# An antibody Fv on a HEAT repeat surface

The binder covered a mostly helical surface of a HEAT repeat domain-containing protein from Cyanophyceae, where hydrophobic side chains lay among polar and charged ones. Every structure and outcome here was computed, not measured.

Target: MYAISFLSNYQGNQEVISTLTEVAANIAEAPFVRAQALEGIGNKLSHELPENLYQPAVSVVIQGLDDTEAEVRFWSCFAAGALEIKETLPKLQLLAQTDKT

Starting Fv: VH: DVQLQESGPSLVKPSQTLSLTCSVTGDSVSSGFWSWIRKFPGNRLEYMGYVHSSGRLYYNPSLKSRISITRDTSKNQYYLDLNSVTTEDTATYYCANLHRNYWGQGTLVTVSA VL: DIVLTQSPATLSVTPGNSVSLSCRASQSVLTLFHWYQQKSHESPRLLIKAATTRLSGIPSRFSGSGSGTDFTLSINSVETEDFGMYFCQQSYSGPYTFGGGTKLEIK

The two are predicted to dock like this:
Amino acid sequence: MYAISFLSNYQGNQEVISTLTEVAANIAEAPFVRAQALEGIGNKLSHELPENLYQPAVSVVIQGLDDTEAEVRFWSCFAAGALEIKETLPKLQLLAQTDKT
Amino acid sequence: DVQLQESGPSLVKPSQTLSLTCSVTGDSVSSGFWSWIRKFPGNRLEYMGYVHSSGRLYYNPSLKSRISITRDTSKNQYYLDLNSVTTEDTATYYCANLHRNYWGQGTLVTVSA
Amino acid sequence: DIVLTQSPATLSVTPGNSVSLSCRASQSVLTLFHWYQQKSHESPRLLIKAATTRLSGIPSRFSGSGSGTDFTLSINSVETEDFGMYFCQQSYSGPYTFGGGTKLEIK
């Protein structure tokens, strides 16, 4: 019971984070869709993920900090905080002051 | 301004350990991804690995446990150790933080008997 | 490993003319793809991140396009300061890999 539930959650998180990464990186997606993908990454990203899932997710989060759309920048900041990526801290503070609308 | 500076020996004998230091000023190694990258003669670039502030490590499988990347937050430095070097390890070594677009100036290390 | 194949290996151009540099990935890297310039005795300089995003301070004559497997760096009206090596890099899958480079030289 416990081991099966753990494996299901683990497999689910890996598949979900891969999908969220693809959506966040797809410039053809609407900004609010990309922003929702970044929120999902921030909720599910773990330092325990395999590198093939971890680094693409980190890369799209950092990418979103310079997005033209404020909602994408906002949720990128959220995800970056969950990752504890310090390069984002000054940008998070600036975005909190300027992008809240 | 952020600066990354490589230091260490320019000549290492085969079978020895290559040890390099990256000294960081203007930012802290206590956060972010801190990497080593090397450029071989003939302009081939190879990503060697990183240490992340969380303690997460990544090493290029091509280096097969010969590589170790560590950091010392009190000195604001991070390090490369490459064991059992051969002449194939002759390269210019860069410390870098790719996500923040920081690069060191590079240091040439020659492996020769 | 994801192989990045750059072409041409060397590109000779007269200043003022425009050029395109190609990089092809052996599998999709989405937009997790980057262009660097490296001049003699210098560190690599990031020009374009995420396939299309020009970094601050990079002249507008540089532009990137593509996604998935086929990527292009375009330089409109090449200036003398643009000569040097250009590398593509992917950050989709470890190990991260670089292309073999394109040398941009004066004709």

Numbering is sequential along each chain. Residues marked heavy or light are the antibody's, and all others are the target's. The template means the best design so far.

## The Glu51 and Gln55 patch and its flanks

The first design put aspartate in place of heavy Ser31, serine in place of light Gly94 and leucine in place of light Tyr96. Heavy Ser31 had touched Lys86, light Gly94 had no steady partner, and light Tyr96 had hydrogen-bonded to Gln55. The predicted consequence was greatly weakened binding. No reliable pose emerged, though the lost hydrogen bond may have mattered in this setting.

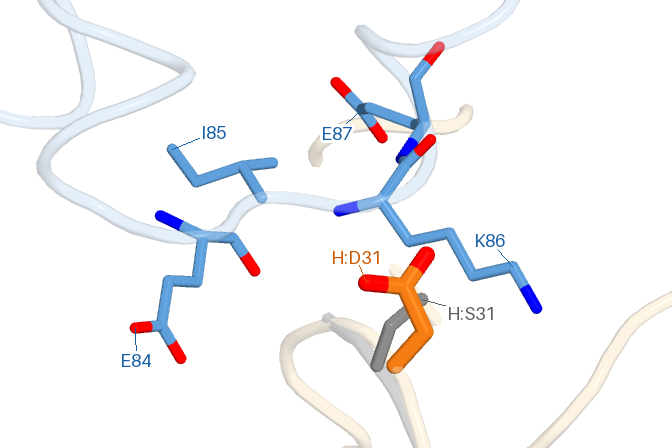
Aspartate in place of heavy Ser31, overlaid on the template near Lys86 and Glu87, with old side chains gray, new ones orange and target residues blue. Only one of the repeated predictions is pictured each time, with dashes for its possible hydrogen bonds; the text goes by what most predictions agree on, which may be fewer bonds.

Next came asparagine in place of heavy Ser31, isoleucine in place of heavy Tyr50 and aspartate in place of heavy Ser54. The serines had touched Lys86 and His47, and the tyrosine had hydrogen-bonded to Glu51 and Gln55. The combination was modelled as highly unfavorable, and its pose was uncertain. Isoleucine offers Glu51 no hydrogen-bond donor, a plausible cost.

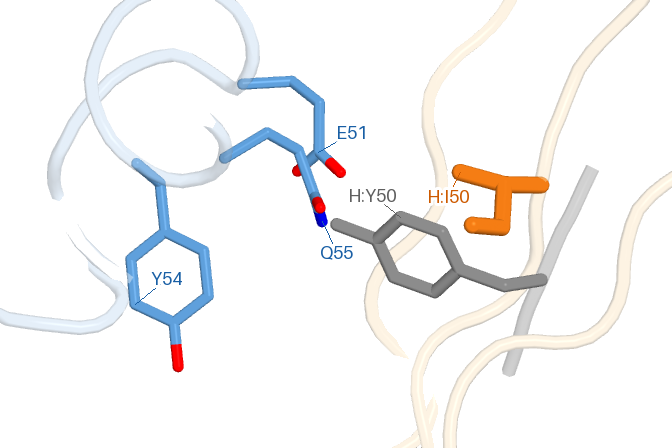
Isoleucine in place of heavy Tyr50, beside Glu51, Tyr54 and Gln55.

Another design had tyrosine in place of heavy Phe33, asparagine in place of heavy His52 and proline in place of light Tyr96, the Gln55 partner. The phenylalanine had rested on Tyr54 and Val58, while the histidine grazed His47, Tyr54 and Leu83. Relative to the template, predicted binding deteriorated sharply. The model could not place the Fv reliably; an added hydroxyl may have suited the hydrophobic patch poorly.

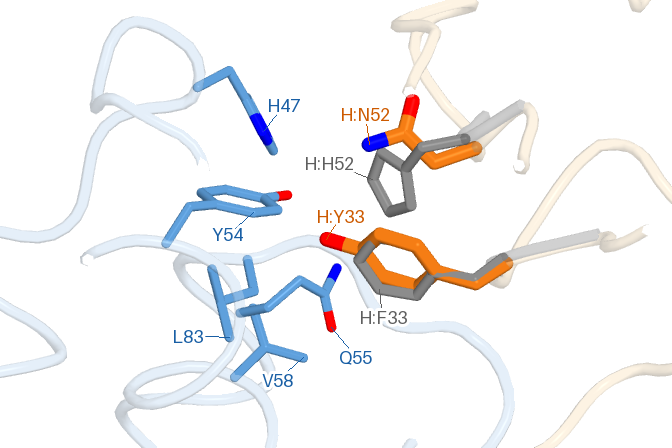
Tyrosine in place of heavy Phe33 and asparagine in place of heavy His52, overlaid near His47, Tyr54, Val58 and Leu83.

Asparagine in place of heavy His99 came with serine in place of light Thr31 and aspartate in place of light Ser91. The histidine had hydrogen-bonded to Gln55 and touched Ile62, the threonine had bonded to the Ala25 backbone, and the serine had brushed Gln55, Pro56 and Ser59. By the model's reckoning, this was a far weaker binder. Its placement was unresolved, but burying a carboxylate could have been costly.

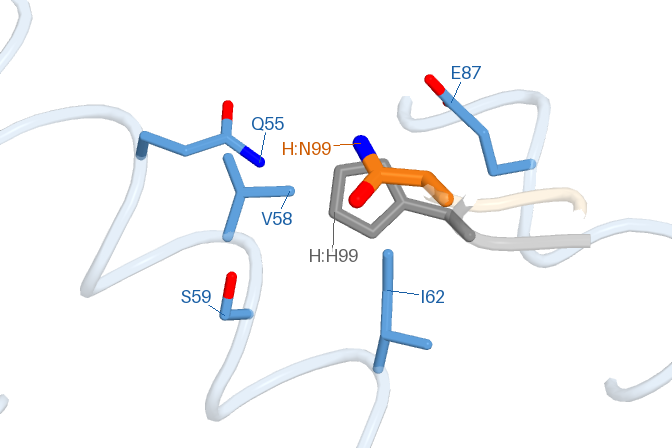
Asparagine in place of heavy His99, near Gln55 and Ile62.

## The rim from His47 to Glu87

The next changes were asparagine in place of heavy Arg56, glutamate in place of heavy Arg100 and aspartate in place of light Tyr96, beside Gln55. The arginines had formed salt bridges with Glu51 and Glu87 respectively, and heavy Arg56 had also bonded to the His47 and Leu49 backbone. Modeling suggested that the binder lost much of its affinity, leaving no dependable pose. Trading positive for negative charge probably suited these glutamates badly.

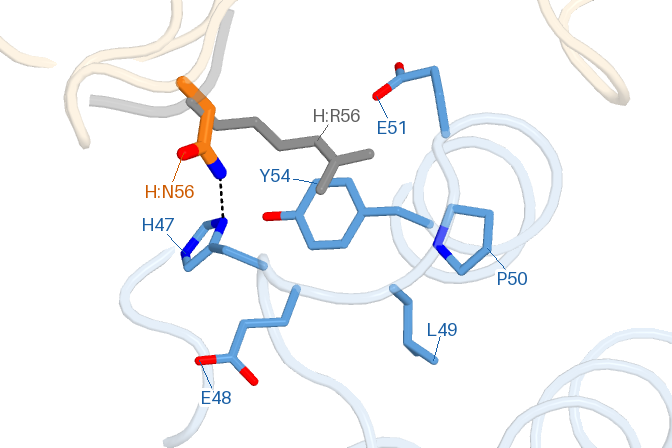
Asparagine in place of heavy Arg56, near His47, Leu49 and Glu51.

Proline in place of heavy Ser53, tyrosine in place of heavy Ser54 and lysine in place of heavy Tyr58 altered one loop. The old residues had skimmed Glu84, touched His47 and leaned on Glu51, respectively. The computed result was much weaker binding. No trustworthy contacts were available to explain it, though proline can distort a loop.

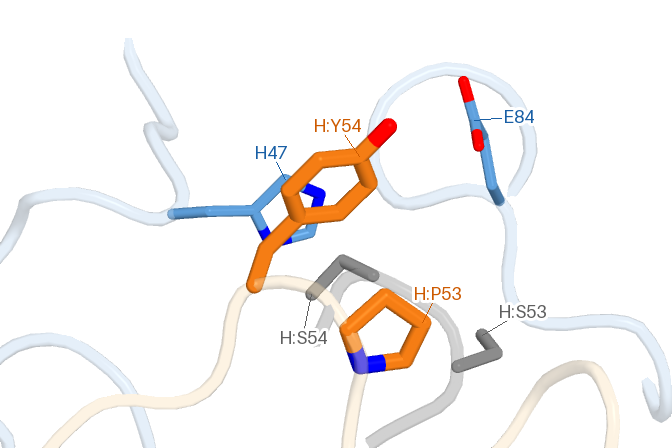
Proline in place of heavy Ser53 and tyrosine in place of heavy Ser54, overlaid near Glu84 and His47.

Arginine in place of heavy Ser31, glutamate in place of heavy Ser54 and histidine in place of heavy Tyr58 changed the neighbors of Lys86, His47 and Glu51. This set was predicted to be unfavorable. The pose was doubtful, but arginine may have been repelled by Lys86.

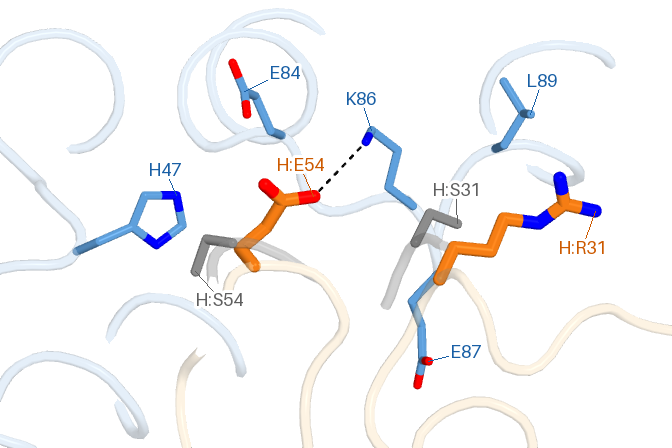
Arginine in place of heavy Ser31 and glutamate in place of heavy Ser54, near Lys86 and His47.

## The helix from Glu51 to Asp66

Arginine in place of heavy Ser31, by Lys86, returned with leucine in place of light Lys49 and phenylalanine in place of light Tyr96. The lysine had paired with Asp66, and the tyrosine with Gln55. Against the template, modelled binding fell steeply, without a settled pose. Neither light-chain replacement could supply the original polar bond, a possible cause.

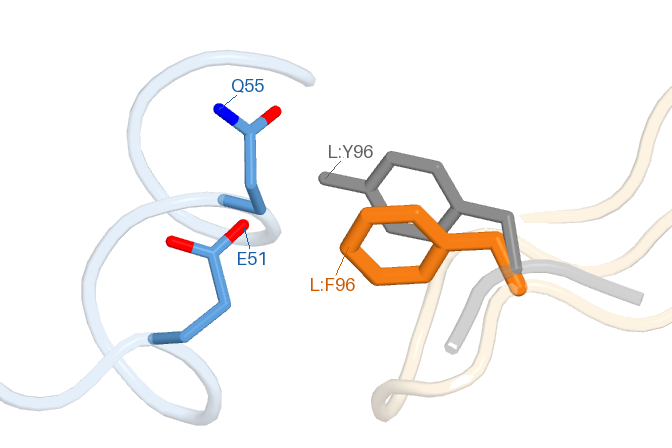
Phenylalanine in place of light Tyr96, overlaid near Glu51 and Gln55.

Tyrosine in place of heavy Phe33 and leucine in place of light Tyr96 were then joined by arginine in place of light Leu32. The aromatics had met Tyr54, Val58 and Gln55, while light Leu32 lay across Pro56, Ser59 and Val60. The model rated this a much weaker binder and found no convincing arrangement. Arginine was probably a poor match for that largely nonpolar patch.

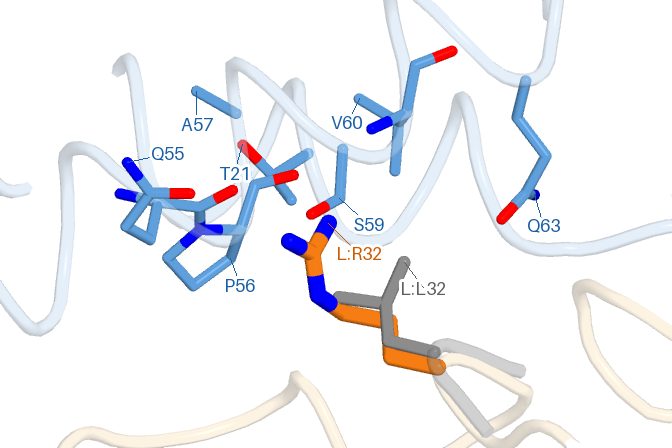
Arginine in place of light Leu32, overlaid near Pro56, Ser59 and Val60.

Another design combined aspartate in place of heavy Ser31, phenylalanine in place of heavy Tyr58 and serine in place of light Gly94. The first two positions had touched Lys86 and Glu51, and the glycine nothing consistently. Modeling suggested a gain in affinity, and this became the template. Light Ser94 hydrogen-bonded to Glu51, plausibly the useful addition, while heavy Phe58 still leaned on that glutamate and heavy Asp31 only grazed Glu84, Ile85 and Lys86. Light Leu32 reached Gln63, and heavy Tyr50 let go of Gln55.

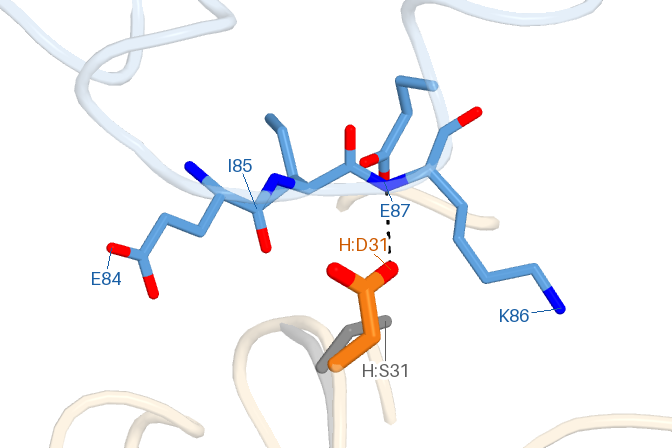
Aspartate in place of heavy Ser31, beside Glu84, Ile85, Lys86 and Glu87.

This template received isoleucine in place of heavy Val29, serine in place of heavy Gly32 and tyrosine in place of heavy His99. The valine had no steady contact, the glycine brushed Glu84, and the histidine touched Ile62. The predicted consequence was roughly preserved binding, so the template stayed. Heavy Ile29 still had no partner, heavy Ser32 made a backbone-to-backbone bond with Glu84, and heavy Tyr99 reached Val58 as well as Ile62. The extra contacts brought no evident net benefit.

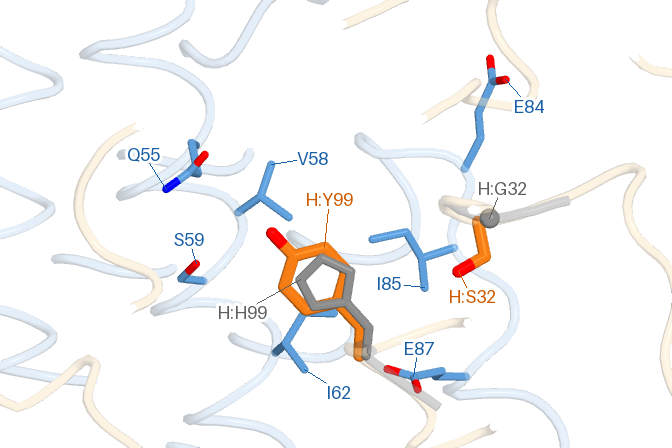
Serine in place of heavy Gly32 and tyrosine in place of heavy His99, near Glu84, Val58 and Ile62.

## The light-chain loops and their heavy-chain neighbors

Tryptophan in place of heavy Phe58, glutamine in place of light Leu30 and arginine in place of light Tyr92 followed. The old residues had lain against Glu51, the Glu22 and Ala25 pair, and Pro56, respectively. The changes were computed to be strongly unfavorable, with no credible pose. Both light positions became more polar, perhaps spoiling their packing.

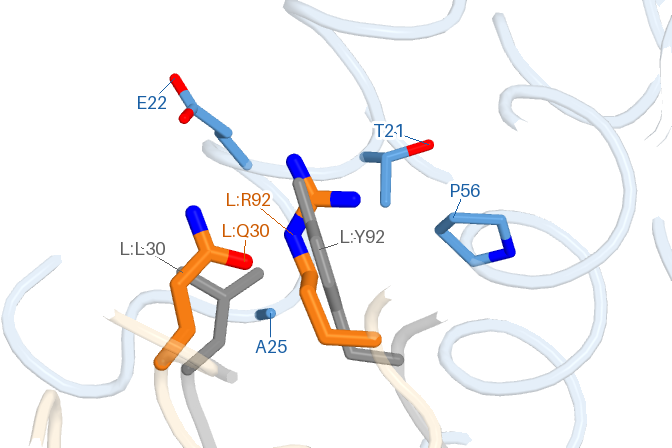
Glutamine in place of light Leu30 and arginine in place of light Tyr92, overlaid near Glu22, Ala25 and Pro56.

Next were arginine in place of heavy Tyr50, asparagine in place of heavy Ser54 and leucine in place of light Tyr96. The tyrosines had hydrogen-bonded to Glu51 and Gln55 respectively, and the serine had touched His47. Relative to the template, predicted binding improved greatly, and all three changes were carried forward.

Heavy Arg50 formed a salt bridge with Glu51, and heavy Asn54 hydrogen-bonded to His47. Light Leu96 only rested against Gln55, but light Ser94 and the backbone of light Ser91 now bonded to that glutamine. Light Ser91 also bonded to Ser59, while light Leu32 left Gln63. The very first design had also carried light Leu96 and Ser94, so their value apparently depended on the heavy-chain changes at positions 50, 54 and 58.

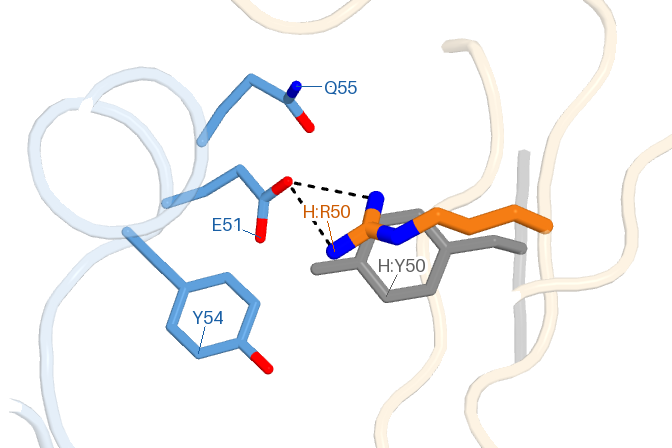
Arginine in place of heavy Tyr50, beside Glu51, Tyr54 and Gln55.

The new template took tyrosine in place of heavy Arg100, tryptophan in place of light Ser94 and phenylalanine in place of light Leu96. These had supplied the Glu87 salt bridge, hydrogen bonds to Glu51 and Gln55, and packing against Gln55. By the model's reckoning, the variant bound far more weakly. Heavy Tyr100 found no steady partner, and the light-chain rings merely lay against Glu51 and Gln55. Heavy Asp31 lost its hold on Ile85 and the Lys86 backbone, and heavy Phe33 left Tyr54. A new bond from heavy Arg50 to Gln55 apparently could not compensate.

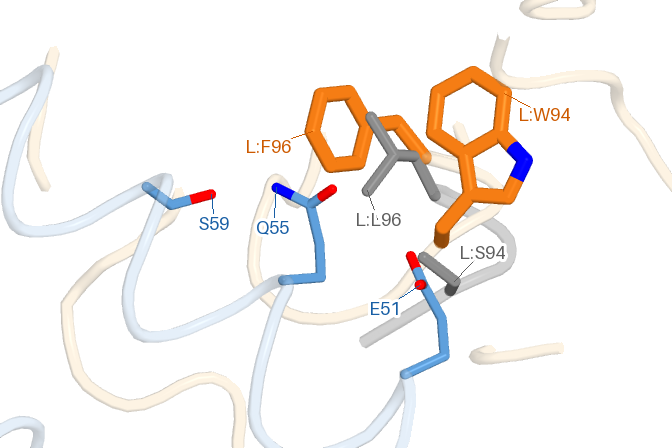
Tryptophan in place of light Ser94 and phenylalanine in place of light Leu96, near Glu51 and Gln55.

Aspartate in place of heavy Phe58, by Glu51, came with isoleucine in place of light Leu30 and tyrosine in place of light Leu32. The first leucine had covered Thr21, Glu22 and Ala25, and the second Pro56, Ser59 and Val60. Modeling suggested a large loss of affinity and left the pose undetermined. Repulsion from Glu51 was one possible reason.

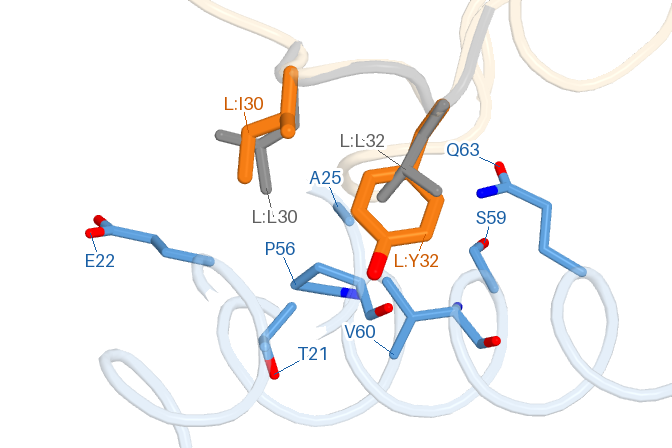
Isoleucine in place of light Leu30 and tyrosine in place of light Leu32, overlaid near Ala25, Pro56 and Val60.

Tryptophan in place of heavy Phe33 accompanied valine in place of light Leu30 and histidine in place of light Ser91. The phenylalanine had touched Tyr54 and Val58, the leucine Thr21, Glu22 and Ala25, and the serine had bonded to Gln55 and Ser59. The predicted consequence was severely weakened binding. No firm pose resulted, though the larger rings may have crowded the helix.

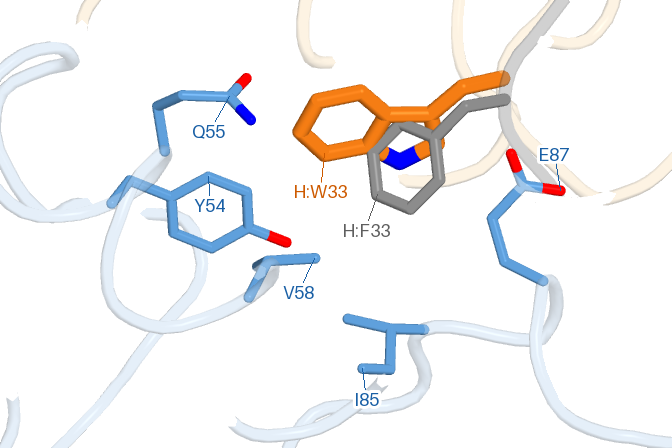
Tryptophan in place of heavy Phe33, near Tyr54 and Val58.

## The whole interface

The best design carried heavy Asp31, Arg50, Asn54 and Phe58 with light Ser94 and Leu96. It had a confidently modelled interface and was predicted to bind far better than the start.

Final Fv: VH: DVQLQESGPSLVKPSQTLSLTCSVTGDSVSDGFWSWIRKFPGNRLEYMGRVHSNGRLFYNPSLKSRISITRDTSKNQYYLDLNSVTTEDTATYYCANLHRNYWGQGTLVTVSA VL: DIVLTQSPATLSVTPGNSVSLSCRASQSVLTLFHWYQQKSHESPRLLIKAATTRLSGIPSRFSGSGSGTDFTLSINSVETEDFGMYFCQQSYSSPLTFGGGTKLEIK

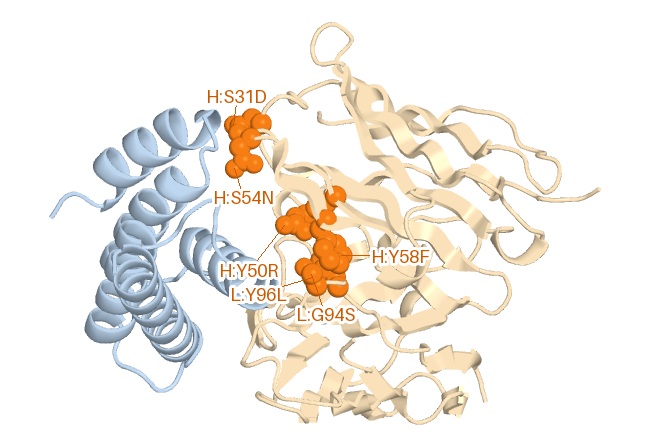
The final complex, with the target pale blue, the binder pale orange and changed side chains as orange spheres.

The predictions favored positive partners for the target's acids: heavy Arg50 and Arg56 for Glu51, heavy Arg100 for Glu87, and light Lys49 for Asp66. They favored small hydrogen-bonding residues at light 91 and 94 around Gln55, and asparagine at heavy 54 by His47. Hydrophobic or aromatic side chains at heavy 33 and 58 and light 30, 32, 92 and 96 supplied the packing.

They disfavored designs that removed salt bridges, put charge on nonpolar patches or enlarged the serines beside Gln55. Since the changes always came in groups, these preferences remain inferences about combinations.